# Editing a nanobody against a Bacillota acyltransferase

An aspartate on a loop of this Bacillota acyltransferase gave the binding site a conspicuous negative charge, on a surface that also offered prolines, valines and exposed backbone.

Target sequence: MLYRNTGLYLDSNQAVIEIGDHTFLNRRSEILCKQNVRIGSHCAISWDVTITDTDYHELEGTETTSPVVIGDHVWIGCRATILKGVTIGPGAVVAAGAVVSKDVPARTLVAGVPAKPIRDNVIWSL

Starting nanobody: QVQLQESGGGLVQAGGSLRLSCAASGSLANAYRMGWYRQAPGKQREFVAISFGEGGMAAGSVKGRFTISRDNAKNTVYLQMNSLEPEDTAVYYCNVRLGSDNYWGQGTQVTVSA

Modelled complex:
Amino acid sequence: MLYRNTGLYLDSNQAVIEIGDHTFLNRRSEILCKQNVRIGSHCAISWDVTITDTDYHELEGTETTSPVVIGDHVWIGCRATILKGVTIGPGAVVAAGAVVSKDVPARTLVAGVPAKPIRDNVIWSL
Amino acid sequence: QVQLQESGGGLVQAGGSLRLSCAASGSLANAYRMGWYRQAPGKQREFVAISFGEGGMAAGSVKGRFTISRDNAKNTVYLQMNSLEPEDTAVYYCNVRLGSDNYWGQGTQVTVSA
């Protein structure tokens, strides 16, 4: 389900966005995709979230674009940002306002800018 | 000590098939995300396909022709490449991600002749 003013931006002819069953993106959340963004099933993506697989501009010594994978049953808090190349394991929770630049293990709560692990073995539900 | 072992590259005519394998060992075994990138001469390394858990995805340019699969018991990822085209000619690299660090194999050459 895509709520009002959500944006799915395919910024190349080969860009692919995949969203699993029973996943929603709440108001004003956006996916900026140049290559691949995949979101699993049963995810809750809150409002004003940004998910991007690209920096759009080169920083020497780094990849500009790298695929983003979000597993099943992931909760992404409002105003969080998911950056290029990040893999979020199933059942993970991203706290509101977090900026995620590194992979998040399964069932792990991360928070902050940059996001860091706070708690393992978390359980969340709608 | 920690290693990614690639195999299956070679020379093939257009329309043919190849299957690449990559076995992970040591600290890279049981990684959630494993996959393949490729680099043609004079071009940047580009994403081809990744496996994550029981799922996988392929780049749009190879979707429908390339299929990724994984044997978790062997910590091995496979790339089945069908309907190969000369534009698929590249060095194919196995990739494993751990904590946002990328680990790369040495690469295997795939050459597709017209």

All structures and binding outcomes here were computational estimates, and none was measured. Numbering runs sequentially along each chain and follows no antibody scheme.

In the starting model, binder R97 in CDR3 formed a salt bridge with that aspartate, target D103, and hydrogen-bonded to the backbone of target G85. In CDR1, R33 bonded to target T87 and the P67 backbone. CDR2 residues F52 and M57, with framework F47, covered the target around N36, R38, P67 and V69. Each candidate was made from the best design so far, the baseline, and compared with it.

## S100L

S100L in CDR3 likely made a far poorer binder than the baseline. The serine had rested against target K102, whereas the leucine candidate could not be placed reliably. That left no contacts to explain the loss, and the edit was dropped.

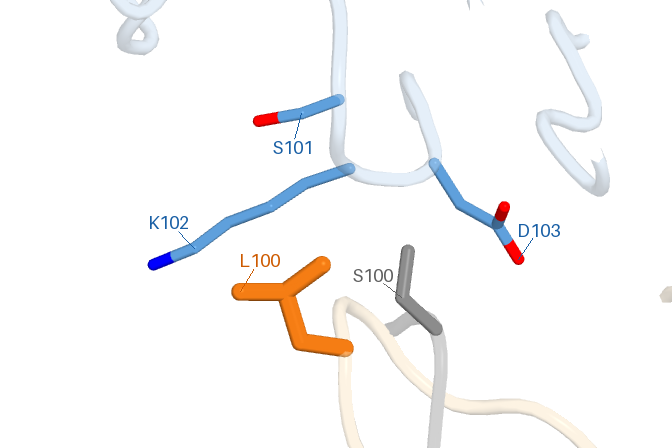
S100L near target S101, K102 and D103, with the old side chain gray, the new one orange and target residues blue. Each close-up shows one of several predicted models, with close polar atoms joined by dashes; the discussion ignores those that don't recur across predictions.

## I50T and S100D

The predicted outcome of I50T with S100D was essentially no change, so the baseline stayed. In CDR2, threonine gave up the isoleucine's glancing contact with target V69. Binder D100 left target K102 and only grazed D103, perhaps too lightly for the like charges to matter.

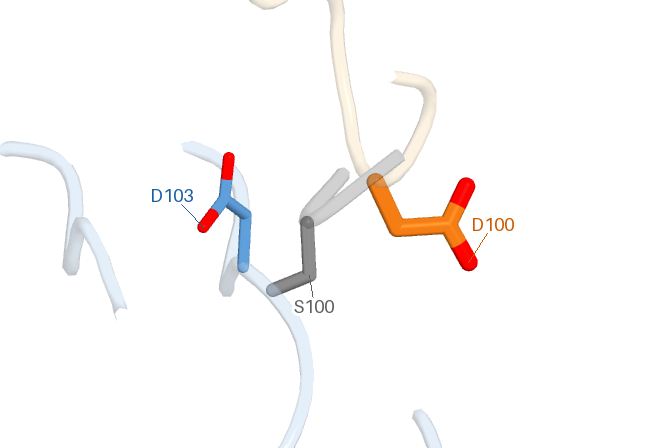
S100D beside target D103, with the old binder superposed on the new pose.

## F52L and R97Y

Relative to the baseline, F52L with R97Y greatly weakened the modelled association and was discarded. Binder F52 had covered target R38 and V69, while binder R97 had paired with target D103. No convincing pose remained, and losing either the ring or the charge could have been responsible.

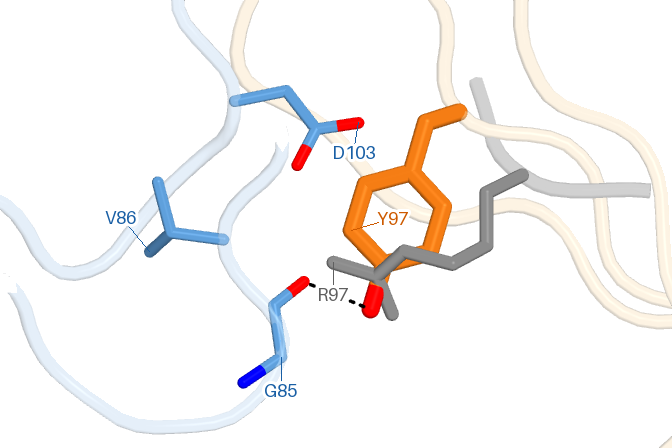
R97Y with target G85, V86 and D103.

## R33Y and R97Y

Predicted binding after R33Y and R97Y was far worse, and both arginines stayed. The candidate found no dependable arrangement on the target. Tyrosine probably could not reproduce the way a guanidinium group donates hydrogen bonds in several directions, although neither edit was tested alone.

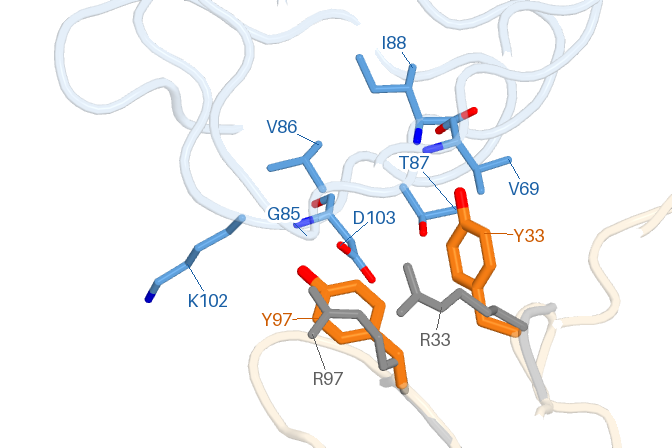
R33Y and R97Y laid onto the earlier pose, near target V69, G85, T87 and D103.

## I50R

I50R likely gave a much poorer binder and was rejected. The isoleucine had only brushed target V69, yet with arginine the pose became uncertain. A long, positively charged side chain may have been hard to accommodate where binder R33 already approached the target.

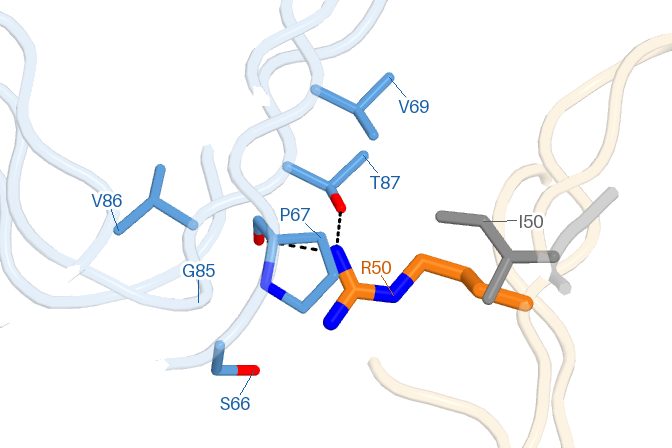
I50R among target S66, P67, V69 and T87.

## Y32F

For computed engagement of the target, Y32F in CDR1 was a loss, and tyrosine stayed. The ring still lay on target T87 but no longer on P90. New hydrogen bonds, from binder R33 and Y37 to target S66 and from R33 to the target G85 backbone, apparently did not compensate.

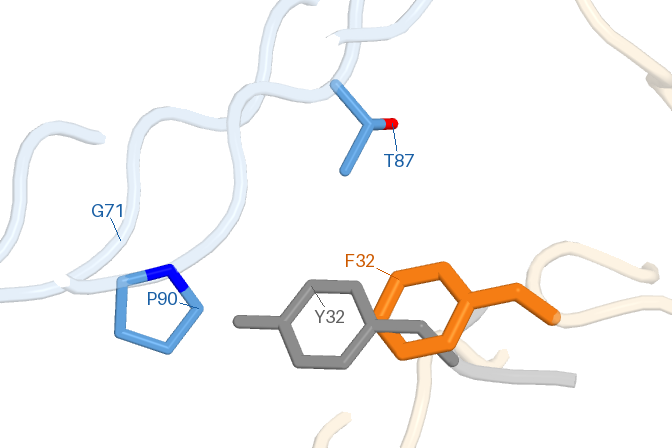
Y32F with target G71, T87 and P90.

## R33S and G99F

R33S with G99F weakened the predicted association, so neither was kept. Serine lost the arginine's hydrogen bonds to target P67 and T87, and the nanobody sat differently. In CDR3, F99 skimmed target D103 just as glycine had. The shortened reach at position 33 seemed the likelier cause.

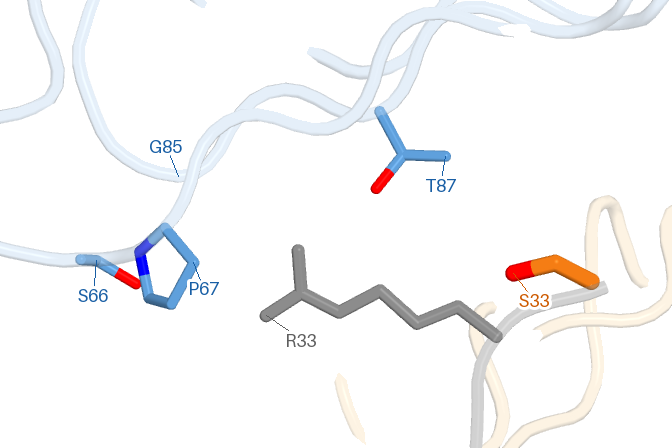
R33S with target S66, P67, G85 and T87.

## G99N

Expected binding after G99N was better, and this candidate became the baseline. The asparagine only lightly met target D103 and P105, but the backbone of neighbouring binder S100 gained a hydrogen bond to target D103. Replacing a flexible glycine may have settled CDR3 into a useful shape.

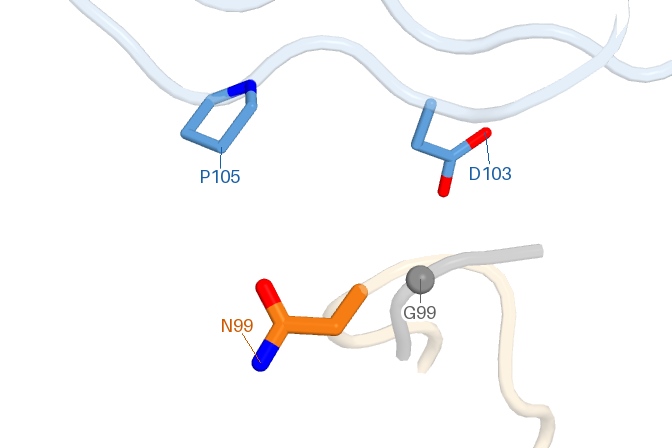
G99N beside target D103 and P105.

## Y32F and S100G

Y32F with S100G likely produced a far poorer binder and was set aside. Binder F32 kept both target T87 and P90 this time. Glycine, however, lost the serine's hydrogen bonds to target D103, and the salt bridge from binder R97 moved from target D103 to E63. A looser CDR3 was a plausible cause, though Y32F had already been unfavourable alone.

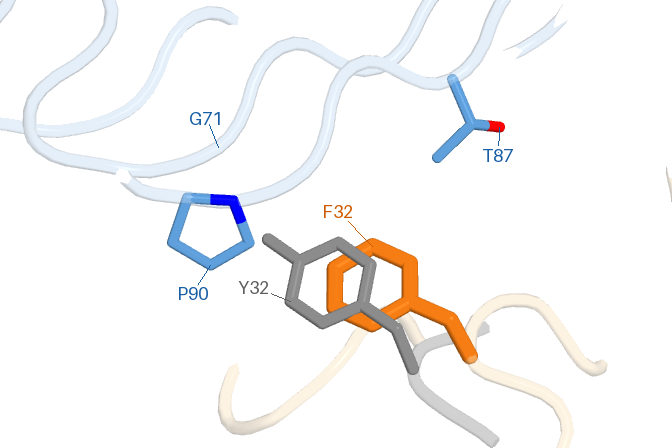
Y32F near target G71, T87 and P90.

## Y32L and S100W

The predicted outcome of Y32L with S100W was an improvement, and both entered the baseline. Binder position 32 moved from target T87 and P90 to D103 and P105. Tryptophan exchanged the serine's hydrogen bonds for packing against target P105, T108 and P117, where proline rings offered good partners for a broad aromatic face.

The framework contacts shifted too. Binder Y37 bonded to target S66, and binder Q44 to the backbone of target T62 and T64, while some contacts with target N36 and Q14 disappeared. Neither edit could take sole credit.

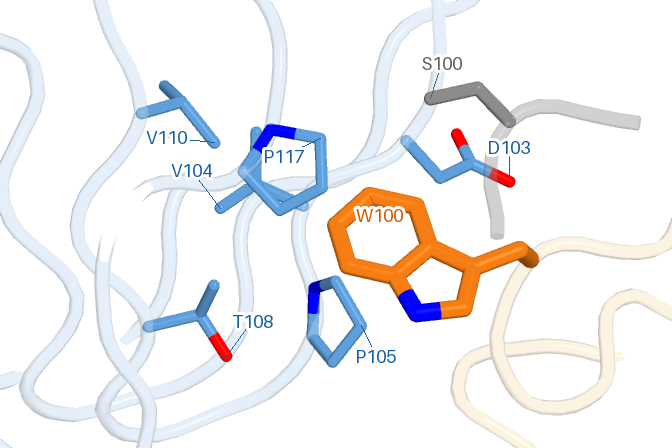
S100W near target P105, T108, V110 and P117, with the old binder superposed on the new pose.

## F52I, M57L and R97Q

Against the new baseline, F52I, M57L and R97Q sharply weakened the computed association and were dropped. Binder L57 preserved the methionine's contacts, and I52 kept target V69 while trading R38 for T87. Glutamine still touched target D103, but without the salt bridge or the bond to target G85, which was probably the heavier cost.

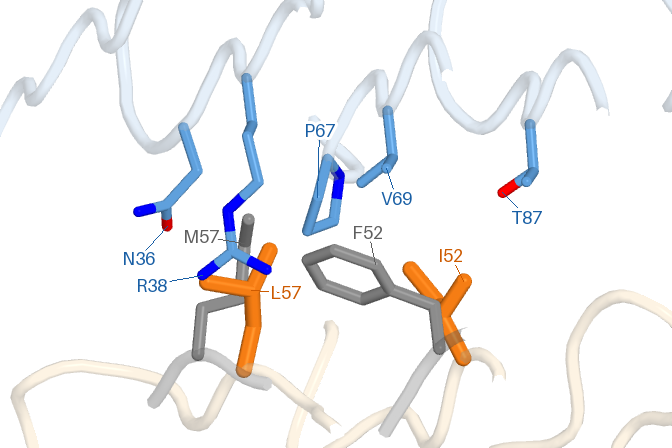
M57L and F52I with target N36, R38, P67, V69 and T87.

## R33Y, F52V and R97W

Modelled binding after R33Y, F52V and R97W was far worse, leaving the baseline unchanged. Both hydrogen-bonding arginines and the ring over target R38 and V69 went at once. No credible complex emerged, so the damage could not be apportioned.

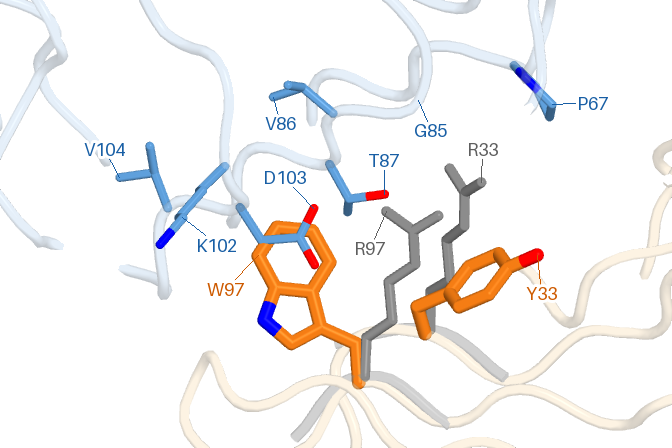
R33Y and R97W laid onto the earlier pose, near target P67, G85, T87 and D103.

## A58D and R97K

A58D with R97K likely made a poorer binder and was not retained. In CDR2, D58 remained at the fringe of target N36, and lysine kept both the salt bridge to target D103 and the bond to G85. The contacts did not explain the loss; lysine's geometry or the added acid might have mattered.

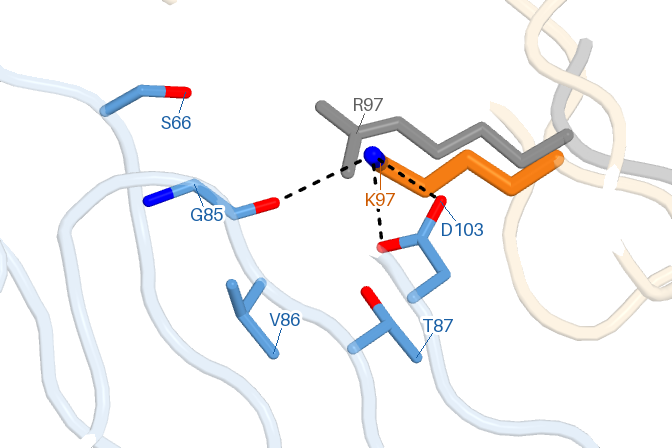
R97K with target S66, G85, T87 and D103.

## L32K, F52Y and N99M

For predicted engagement, L32K, F52Y and N99M brought a large loss, and the baseline stood. Lysine abandoned the leucine's packing on target D103 and P105. Binder Y52 hydrogen-bonded to target R38 and binder M99 reached target K102, but binder R33 rearranged and Q44 lost its bonds to the target backbone. Losing the nonpolar contact at position 32 may have contributed.

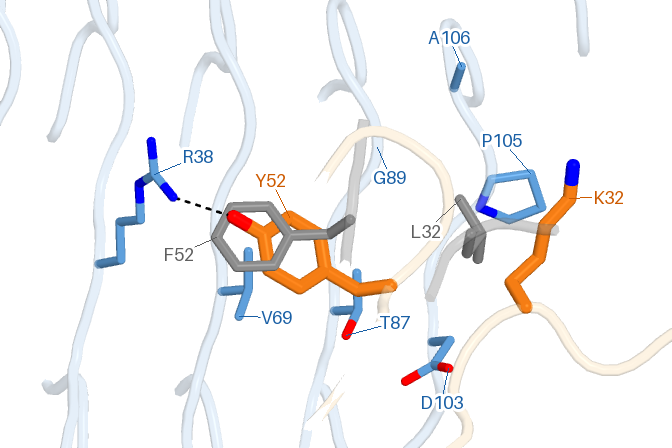
F52Y and L32K with target R38, V69, D103 and P105.

## I50Y

Relative to the baseline, I50Y left the modelled association about the same and was not adopted. Tyrosine kept target P67, added V69 and hydrogen-bonded to N36. Meanwhile binder F52 slid from target R38 toward I70 and G71, and binder M57 lost target R38 and P67, so gains and losses seemed to cancel.

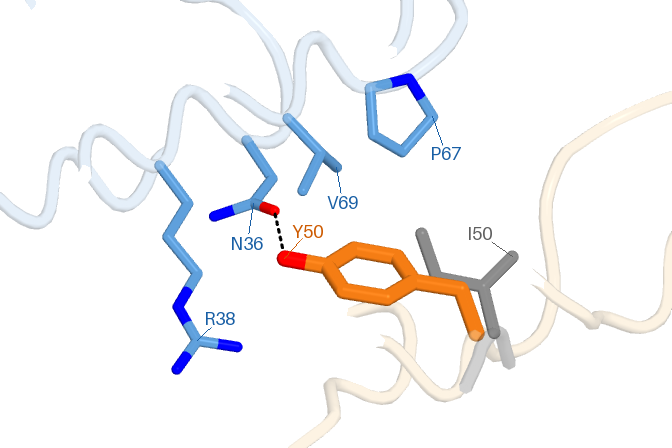
I50Y among target N36, R38, P67 and V69.

## F52Q

Predicted binding after F52Q was worse, and phenylalanine stayed. Glutamine made only marginal contact with target R38 and V69. A flexible amide presumably covered the valine and the arginine's aliphatic stem less well than a flat ring did.

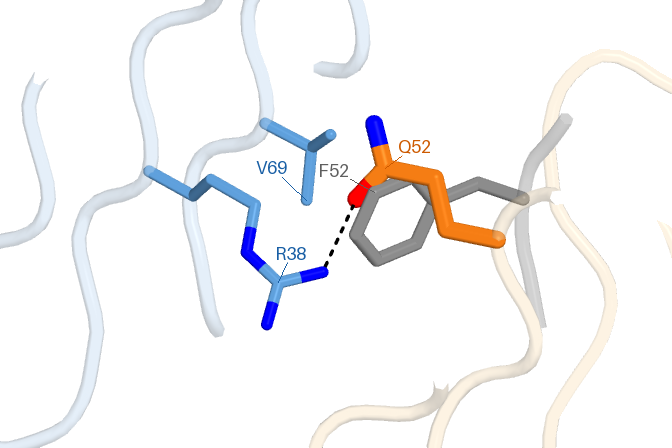
F52Q beside target R38 and V69.

## I50A, F52Y and E54D

I50A, F52Y and E54D, all in CDR2, likely made a better binder and were carried forward. Alanine withdrew from target P67, tyrosine maintained the packing on target R38 and V69, and binder position 54 had no stable contact before or after. Binder M57 shifted from target R38 to V69. The smaller alanine may have let its neighbours settle, but the contacts singled out no cause.

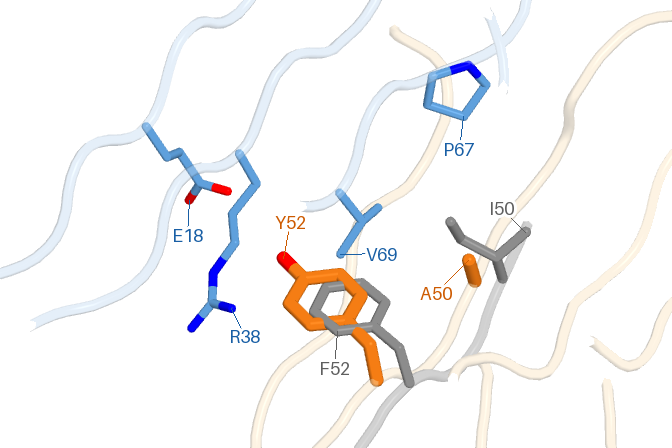
F52Y and I50A with target E18, R38, P67 and V69.

## The resulting design and what the target favoured

That candidate was the best overall. It carried Y32L, I50A, F52Y, E54D, G99N and S100W, and was predicted to bind far better than the start, through a confidently modelled interface.

Its sequence: QVQLQESGGGLVQAGGSLRLSCAASGSLANALRMGWYRQAPGKQREFVAASYGDGGMAAGSVKGRFTISRDNAKNTVYLQMNSLEPEDTAVYYCNVRLNWDNYWGQGTQVTVSA

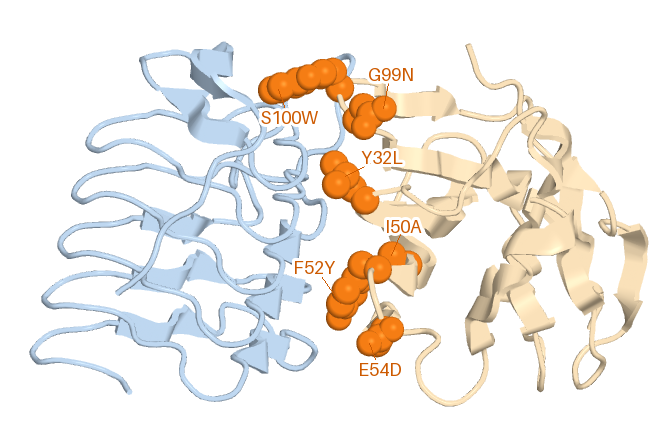
The whole complex, with the target pale blue, the binder pale orange and side chains that differ from the start as orange spheres.

The predictions favoured arginine at binder positions 33 and 97, the first bonding to target T87 and the P67 backbone, the second to target D103 and the G85 backbone. Every candidate replacing either fared worse, even with lysine at 97, although all carried other edits. The framework added support: Y37, Q44 and R45 made polar contacts along target T62 to S66, and binder F47 lay on target Q35 and P67.

The models also favoured an aromatic ring at binder position 52 over target R38 and V69, asparagine at 99, and leucine at 32 together with tryptophan at 100 around target P105. Position 50 accepted small or aromatic side chains. The changes they disfavoured were arginine at 50, glutamine at 52, phenylalanine at 32 and leucine alone at 100, along with the combinations that put lysine at 32 or glycine at 100.